The target was a preprotein translocase from Actinomycetes, or possibly one domain of it: MSAEDLSEQEVFERFEGMLRDWLRDSGGTRIDIDYHAIHRTGFITNWLTINGQRKGVLLPAKMDFTMDDLRPAQVDPHRGAWLYSHLWMDAFDGVLHQESDWMREPVINGDPAGDQDAAVELRLHPRDPEFIPEWMATKAAAFHKKEEARARRRERDRARRERKKAEAAQATQEAATHTANTNEDGQ

The starting design was an 88-residue minibinder: ALEQYAALYRHQVLEVTSRKRRKLGQLPFLINLVIADYEAAGGRGLREAQQEITRLTEQAARHLVEMAEIGEERHRARVRRLDRRLAQ

A model of the two together, with the target as the first chain:
Amino acid sequence: MSAEDLSEQEVFERFEGMLRDWLRDSGGTRIDIDYHAIHRTGFITNWLTINGQRKGVLLPAKMDFTMDDLRPAQVDPHRGAWLYSHLWMDAFDGVLHQESDWMREPVINGDPAGDQDAAVELRLHPRDPEFIPEWMATKAAAFHKKEEARARRRERDRARRERKKAEAAQATQEAATHTANTNEDGQ
Amino acid sequence: ALEQYAALYRHQVLEVTSRKRRKLGQLPFLINLVIADYEAAGGRGLREAQQEITRLTEQAARHLVEMAEIGEERHRARVRRLDRRLAQ
Repeated sequence: MSAEDLSEQEVFERFEGMLRDWLRDSGGTRIDIDYHAIHRTGFITNWLTINGQRKGVLLPAKMDFTMDDLRPAQVDPHRGAWLYSHLWMDAFDGVLHQESDWMREPVINGDPAGDQDAAVELRLHPRDPEFIPEWMATKAAAFHKKEEARARRRERDRARRERKKAEAAQATQEAATHTANTNEDGQ
Repeated sequence: ALEQYAALYRHQVLEVTSRKRRKLGQLPFLINLVIADYEAAGGRGLREAQQEITRLTEQAARHLVEMAEIGEERHRARVRRLDRRLAQ
């Protein structure tokens, strides 16, 4: 992870300051954040260690929004955006640490990443080929195959609608011809 | 009993805002962990489990209020930027 981007550094330091104050006010000794992300979906769990016990907590919304700015600010032109990040702080020193993983398949509430998420993530945050893990390439390809099948179905459905339209026009013409023949005998 | 209590709170939070489910999507997961710990303890600690679920739902409720306030601030900022652009 690169922490040397000036914009990234400002976001990181802002979140660090907010988290430091929050942790101090909580009375806990450590906070751990597990951040899984891909495309527009993510799964974040926060774990406060207090009185020797680890418990799940929800952070204030302003802190969550500030944390959301980290991933976009940390996009790498060769690796794309990280898919997992572990952030933590010990109350002892109030220093924010972060270890990110660009290759790990994210887990969203127990489920692995979806095919569409993998495809869109690669489009939004391009990666050099060596930084595209096999699971990600496989899921993106599966999504594109599904989209090709849908395009073929749309073409078949359009063609079917045009055939029915032509058949209806022929039936109307045939009915008009029959009516004209009947009326021709005129009584 | 504890599952019905937890389900009510999960439903109330998720029903209030669907656009924020990503940020509060961990709430059902954390509540389920509290229930799992309670069940693993053989049903001991019911009051402690209820207190934890109440704490989580109160945190979620405050989070929702804060999100509404932030959304209002962002809207006003967009209006101010538009006004400056129109005034040059």

The site ran from the target's R40 loop, across a largely nonpolar surface bearing F43, W47 and L58, to a helix where F65 sat among acidic residues such as D64 and D68. The binder laid two helices against it. All structures and outcomes here were computer predictions of binding, with nothing measured in the lab. Each mutant was made from, and compared with, the best design so far, called the template.

The first mutant combined E to I at position 52 with H to Q at position 63, and the pair was predicted to be helpful. On the binder's second helix, position 52 gave up a salt bridge to target K55. H63 had rested on target P60 and A61 and hydrogen-bonded to D64, whereas Q63 bonded to the backbone of target L59. The whole binder also shifted, and neither edit could be credited alone. This became the template.

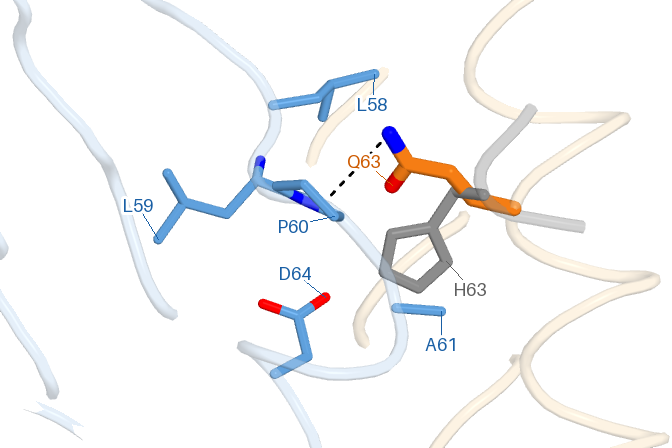
H to Q at position 63, with the old side chain gray, the new one orange, and target L58, L59, P60, A61 and D64 blue. These views use one predicted model apiece and draw its polar contacts as dashes; the text goes by what most predictions agree on, which may be fewer bonds.

Changing Q to W at position 59 was predicted to be very harmful. This second-helix glutamine had lain against target L58, and with tryptophan the binder could no longer be placed reliably. The double ring may have been too bulky for the space.

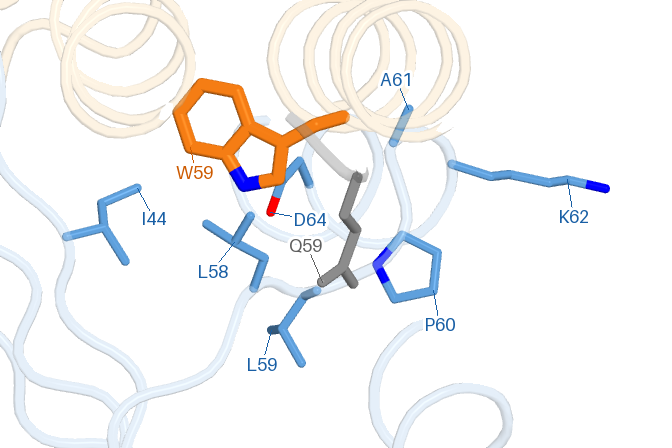
Q to W at position 59, overlaid on the template's pose near target L58, L59 and P60.

K to R at position 23, together with Q to F at position 59, also came out as very harmful in the prediction. The template's K23, on the first helix, formed a salt bridge with target D64, but the mutant had no dependable arrangement to compare. A second setback with an aromatic residue at 59 suggested crowding beside target L58, although the arginine may have contributed.

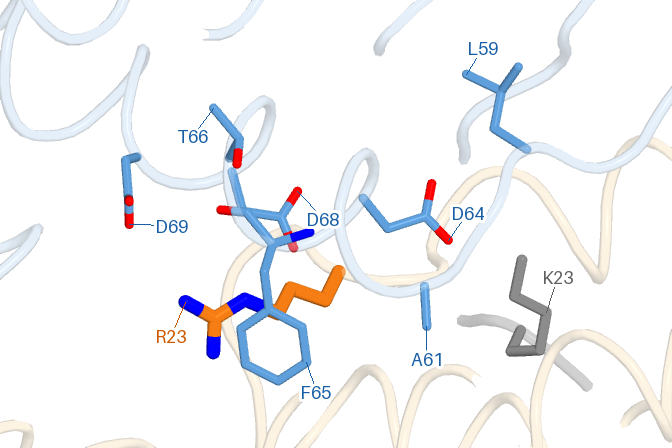
K to R at position 23, overlaid on the template's pose near target D64, F65 and D68.

An edit of A to M at position 60 was predicted to help. Alanine on the second helix had hardly reached target L58, while the longer methionine settled against it, plausibly covering more nonpolar surface. Elsewhere, binder R22 gained contact with target Y35. The methionine was carried forward.

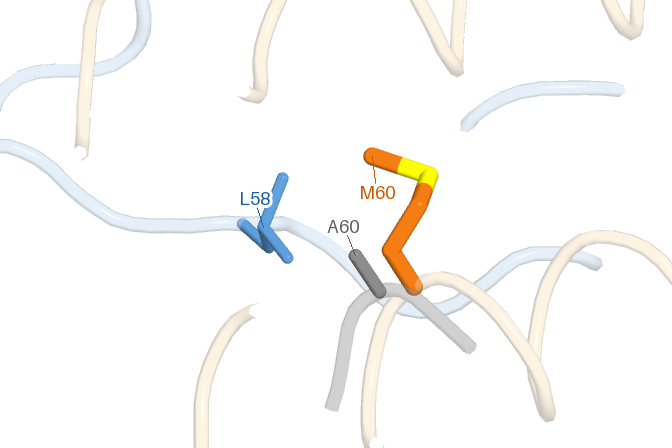
A to M at position 60, beside target L58.

For E to F at position 66, the predicted harm was large. The glutamate, on the second helix, had only grazed target A61, yet the mutant had no convincing bound position. So light a contact did not explain the result.

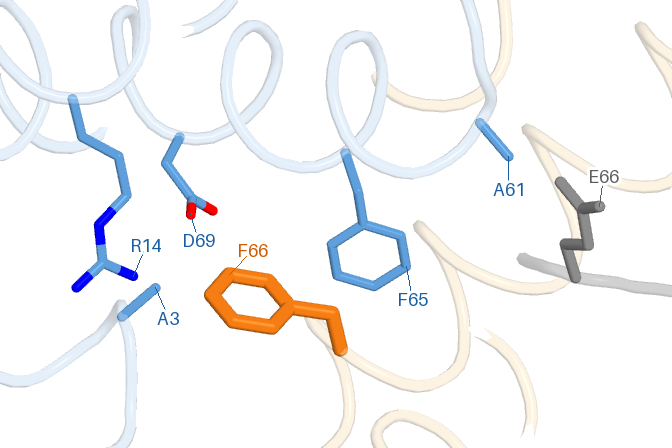
E to F at position 66, overlaid on the template's pose near target A3, A61 and F65.

Pairing R to M at position 19 with A to G at position 77 was predicted to be harmless, with no real gain. On the first helix, M19 lost arginine's salt bridge to target D69 and its hydrogen bond to the F65 backbone, but lay against target D64, F65 and D68, perhaps compensating. G77 lost a faint contact with target S2. The template stayed as it was.

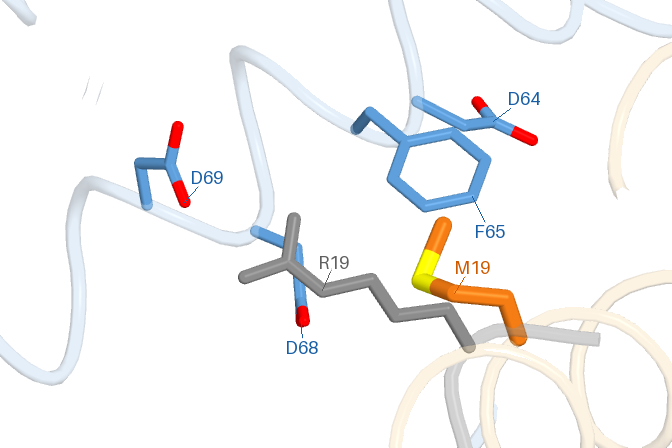
R to M at position 19, with target D64, F65, D68 and D69.

The next mutant carried P to H at position 28 and M to V at position 60, a combination predicted to be helpful. H28 brushed target N109, where proline had made no lasting contact, and V60 touched target L58 less than methionine had. Binder H11 and E15 gained a hydrogen bond and a salt bridge, respectively, to target R40. Proline disrupts helices, so its removal may have seated the first helix better, but the edits were not tested separately. Both entered the template.

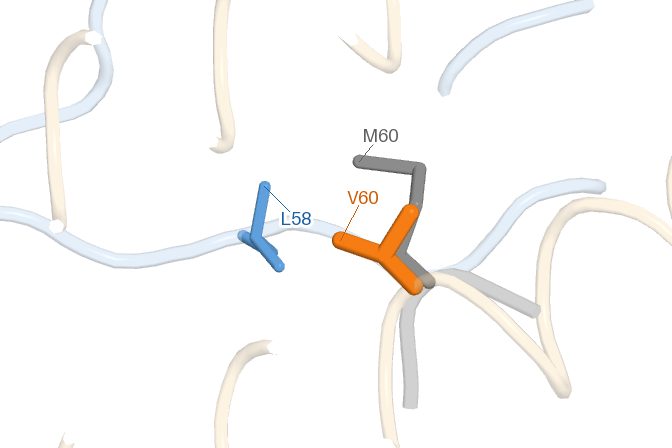
M to V at position 60, beside target L58.

R to M at position 19 returned alongside K to H at position 23, and the predicted effect was harmful. The binder lost two salt bridges, from R19 to target D68 and from K23 to target D64. M19 still packed against the target helix, but the shorter, mostly neutral H23 made only glancing contacts. Since M19 had been tolerated earlier, suspicion fell on losing the lysine, or both charges at once.

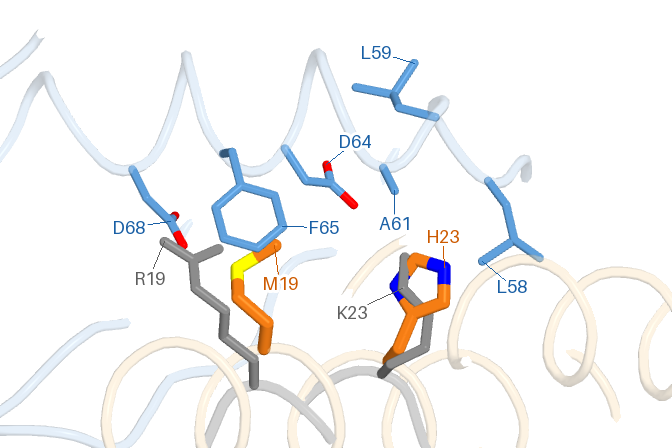
R to M at position 19 and K to H at position 23, with target L58, D64, F65 and D68.

Trimming L to V at position 33 was predicted to make little difference. Leucine on the first helix had leaned on target W47, which valine scarcely reached. That contact seemed dispensable, though the template kept leucine.

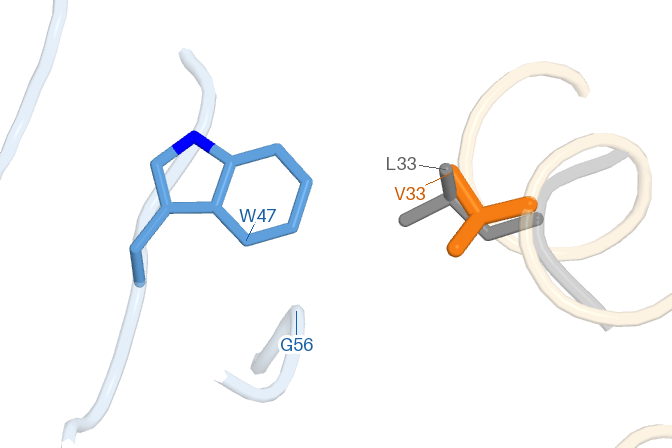
L to V at position 33, with target W47 and G56.

V to E at position 60 was predicted to do considerable harm. Both side chains only skimmed target L58, but the bonds from binder H11 and E15 to target R40 disappeared. Alanine, methionine and valine had all been accommodated here, so a likely cost was placing a charge in nonpolar surroundings.

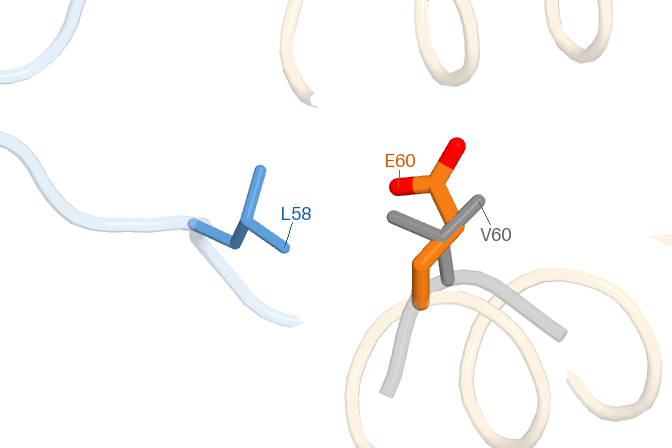
V to E at position 60, beside target L58.

The prediction for F to R at position 29 was a harmful one. From the first helix, phenylalanine had spanned target F43, T45 and W47, while arginine kept only F43. A flexible, charged chain was probably a poor substitute for a flat ring on this aromatic patch.

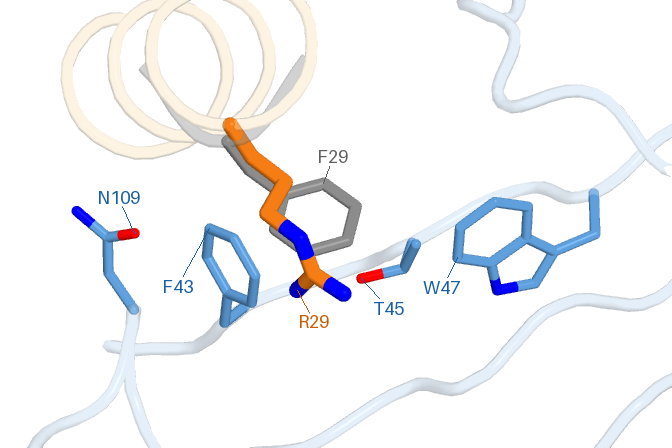
F to R at position 29, with target F43, T45, W47 and N109.

Combining F to I at position 29 with L to K at position 30 was predicted to be strongly harmful. Isoleucine likewise held only target F43, suggesting that being nonpolar could not replace the ring's reach. L30 had packed against target G56 and L58. Lysine stayed on L58 and hydrogen-bonded to the G56 backbone, but brought a charge to a greasy surface. Either edit could have driven the loss.

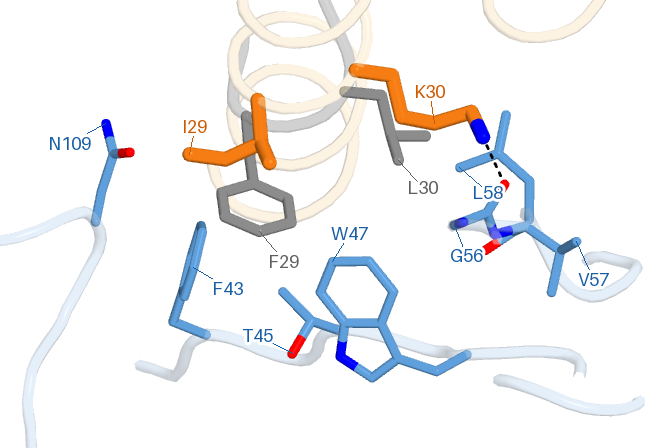
F to I at position 29 and L to K at position 30, with target F43, W47, G56 and L58.

S to E at position 18 plus G to S at position 25 was neutral in the prediction. On the first helix, E18 kept serine's contact with target R40 and added hydrogen bonds to T41 and the G42 backbone. S25 sat more closely on target F43 and N109 than glycine had. New polar bonds may only have repaid the cost of shedding water, and neither edit was kept.

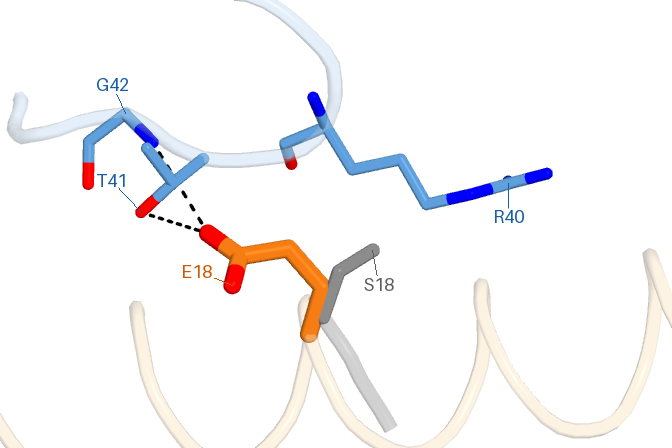
S to E at position 18, with target R40, T41 and G42.

Swapping Q to L at position 63 was predicted to be harmless. The hydrogen bond to the backbone of target L59 gave way to packing against target L58, P60 and A61, apparently an even trade. Glutamine remained in the template.

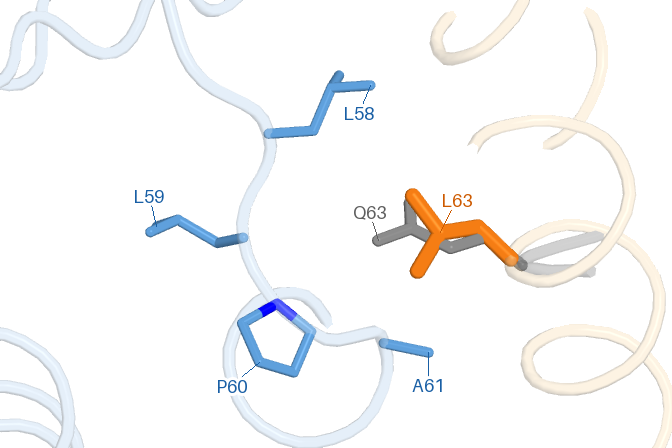
Q to L at position 63, with target L58, L59, P60 and A61.

With L to D at position 14, predicted binding was essentially unchanged. Like leucine, this first-helix aspartate lay against target R40, and it added a salt bridge. Binder E15 already paired with that arginine, so a second acid may have had little to offer. The edit was set aside.

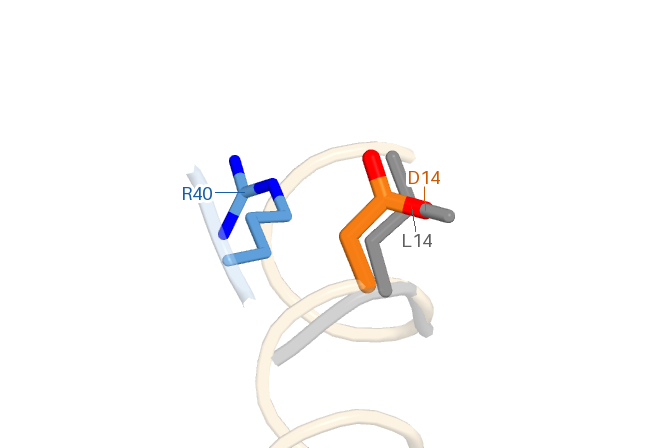
L to D at position 14, beside target R40.

A to R at position 6 with H to A at position 28 was predicted to be neither helpful nor harmful, leaving the template in place. Neither residue at position 6 held a lasting target contact, and A28 brushed target N109 much as histidine had. This fitted the idea that being rid of proline mattered more than having histidine.

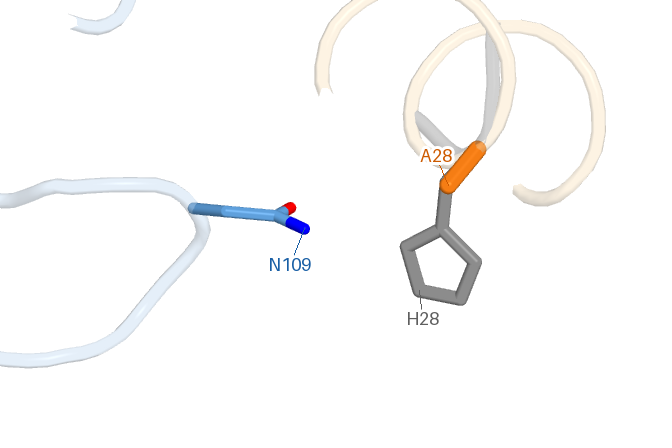
H to A at position 28, beside target N109.

The best design carried P to H at position 28, E to I at position 52, A to V at position 60 and H to Q at position 63. Its predicted binding was far better than that of the starting design: ALEQYAALYRHQVLEVTSRKRRKLGQLHFLINLVIADYEAAGGRGLREAQQIITRLTEQVARQLVEMAEIGEERHRARVRRLDRRLAQ

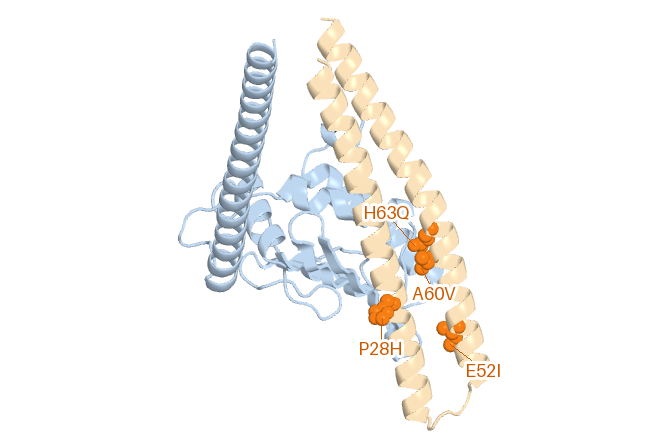
The final complex, with the target pale blue, the binder pale orange and side chains that differ from the start as orange spheres.

Taken together, the predictions favored a nonpolar center with charged partners around it. Binder position 29 was best served by phenylalanine spanning target F43, T45 and W47. Around target L58, the favored set was leucine at 30, glutamine at 59 and a nonpolar residue such as valine or methionine at 60, while 63 could offer either a hydrogen bond or packing. Binder R19, R22 and K23 met target D64 and D68, with R19 apparently replaceable. Binder H11 and E15 held target R40, and binder R74, R78 and R81 paired with target D69, E4 and D5, though these five positions were never edited.

The predictions argued against aromatic bulk at binder position 59, phenylalanine at 66, an acid at 60 and loss of the ring at 29. Less firmly, because the evidence came from paired edits, they also favored keeping lysine at 23, leaving position 30 uncharged and avoiding proline at 28.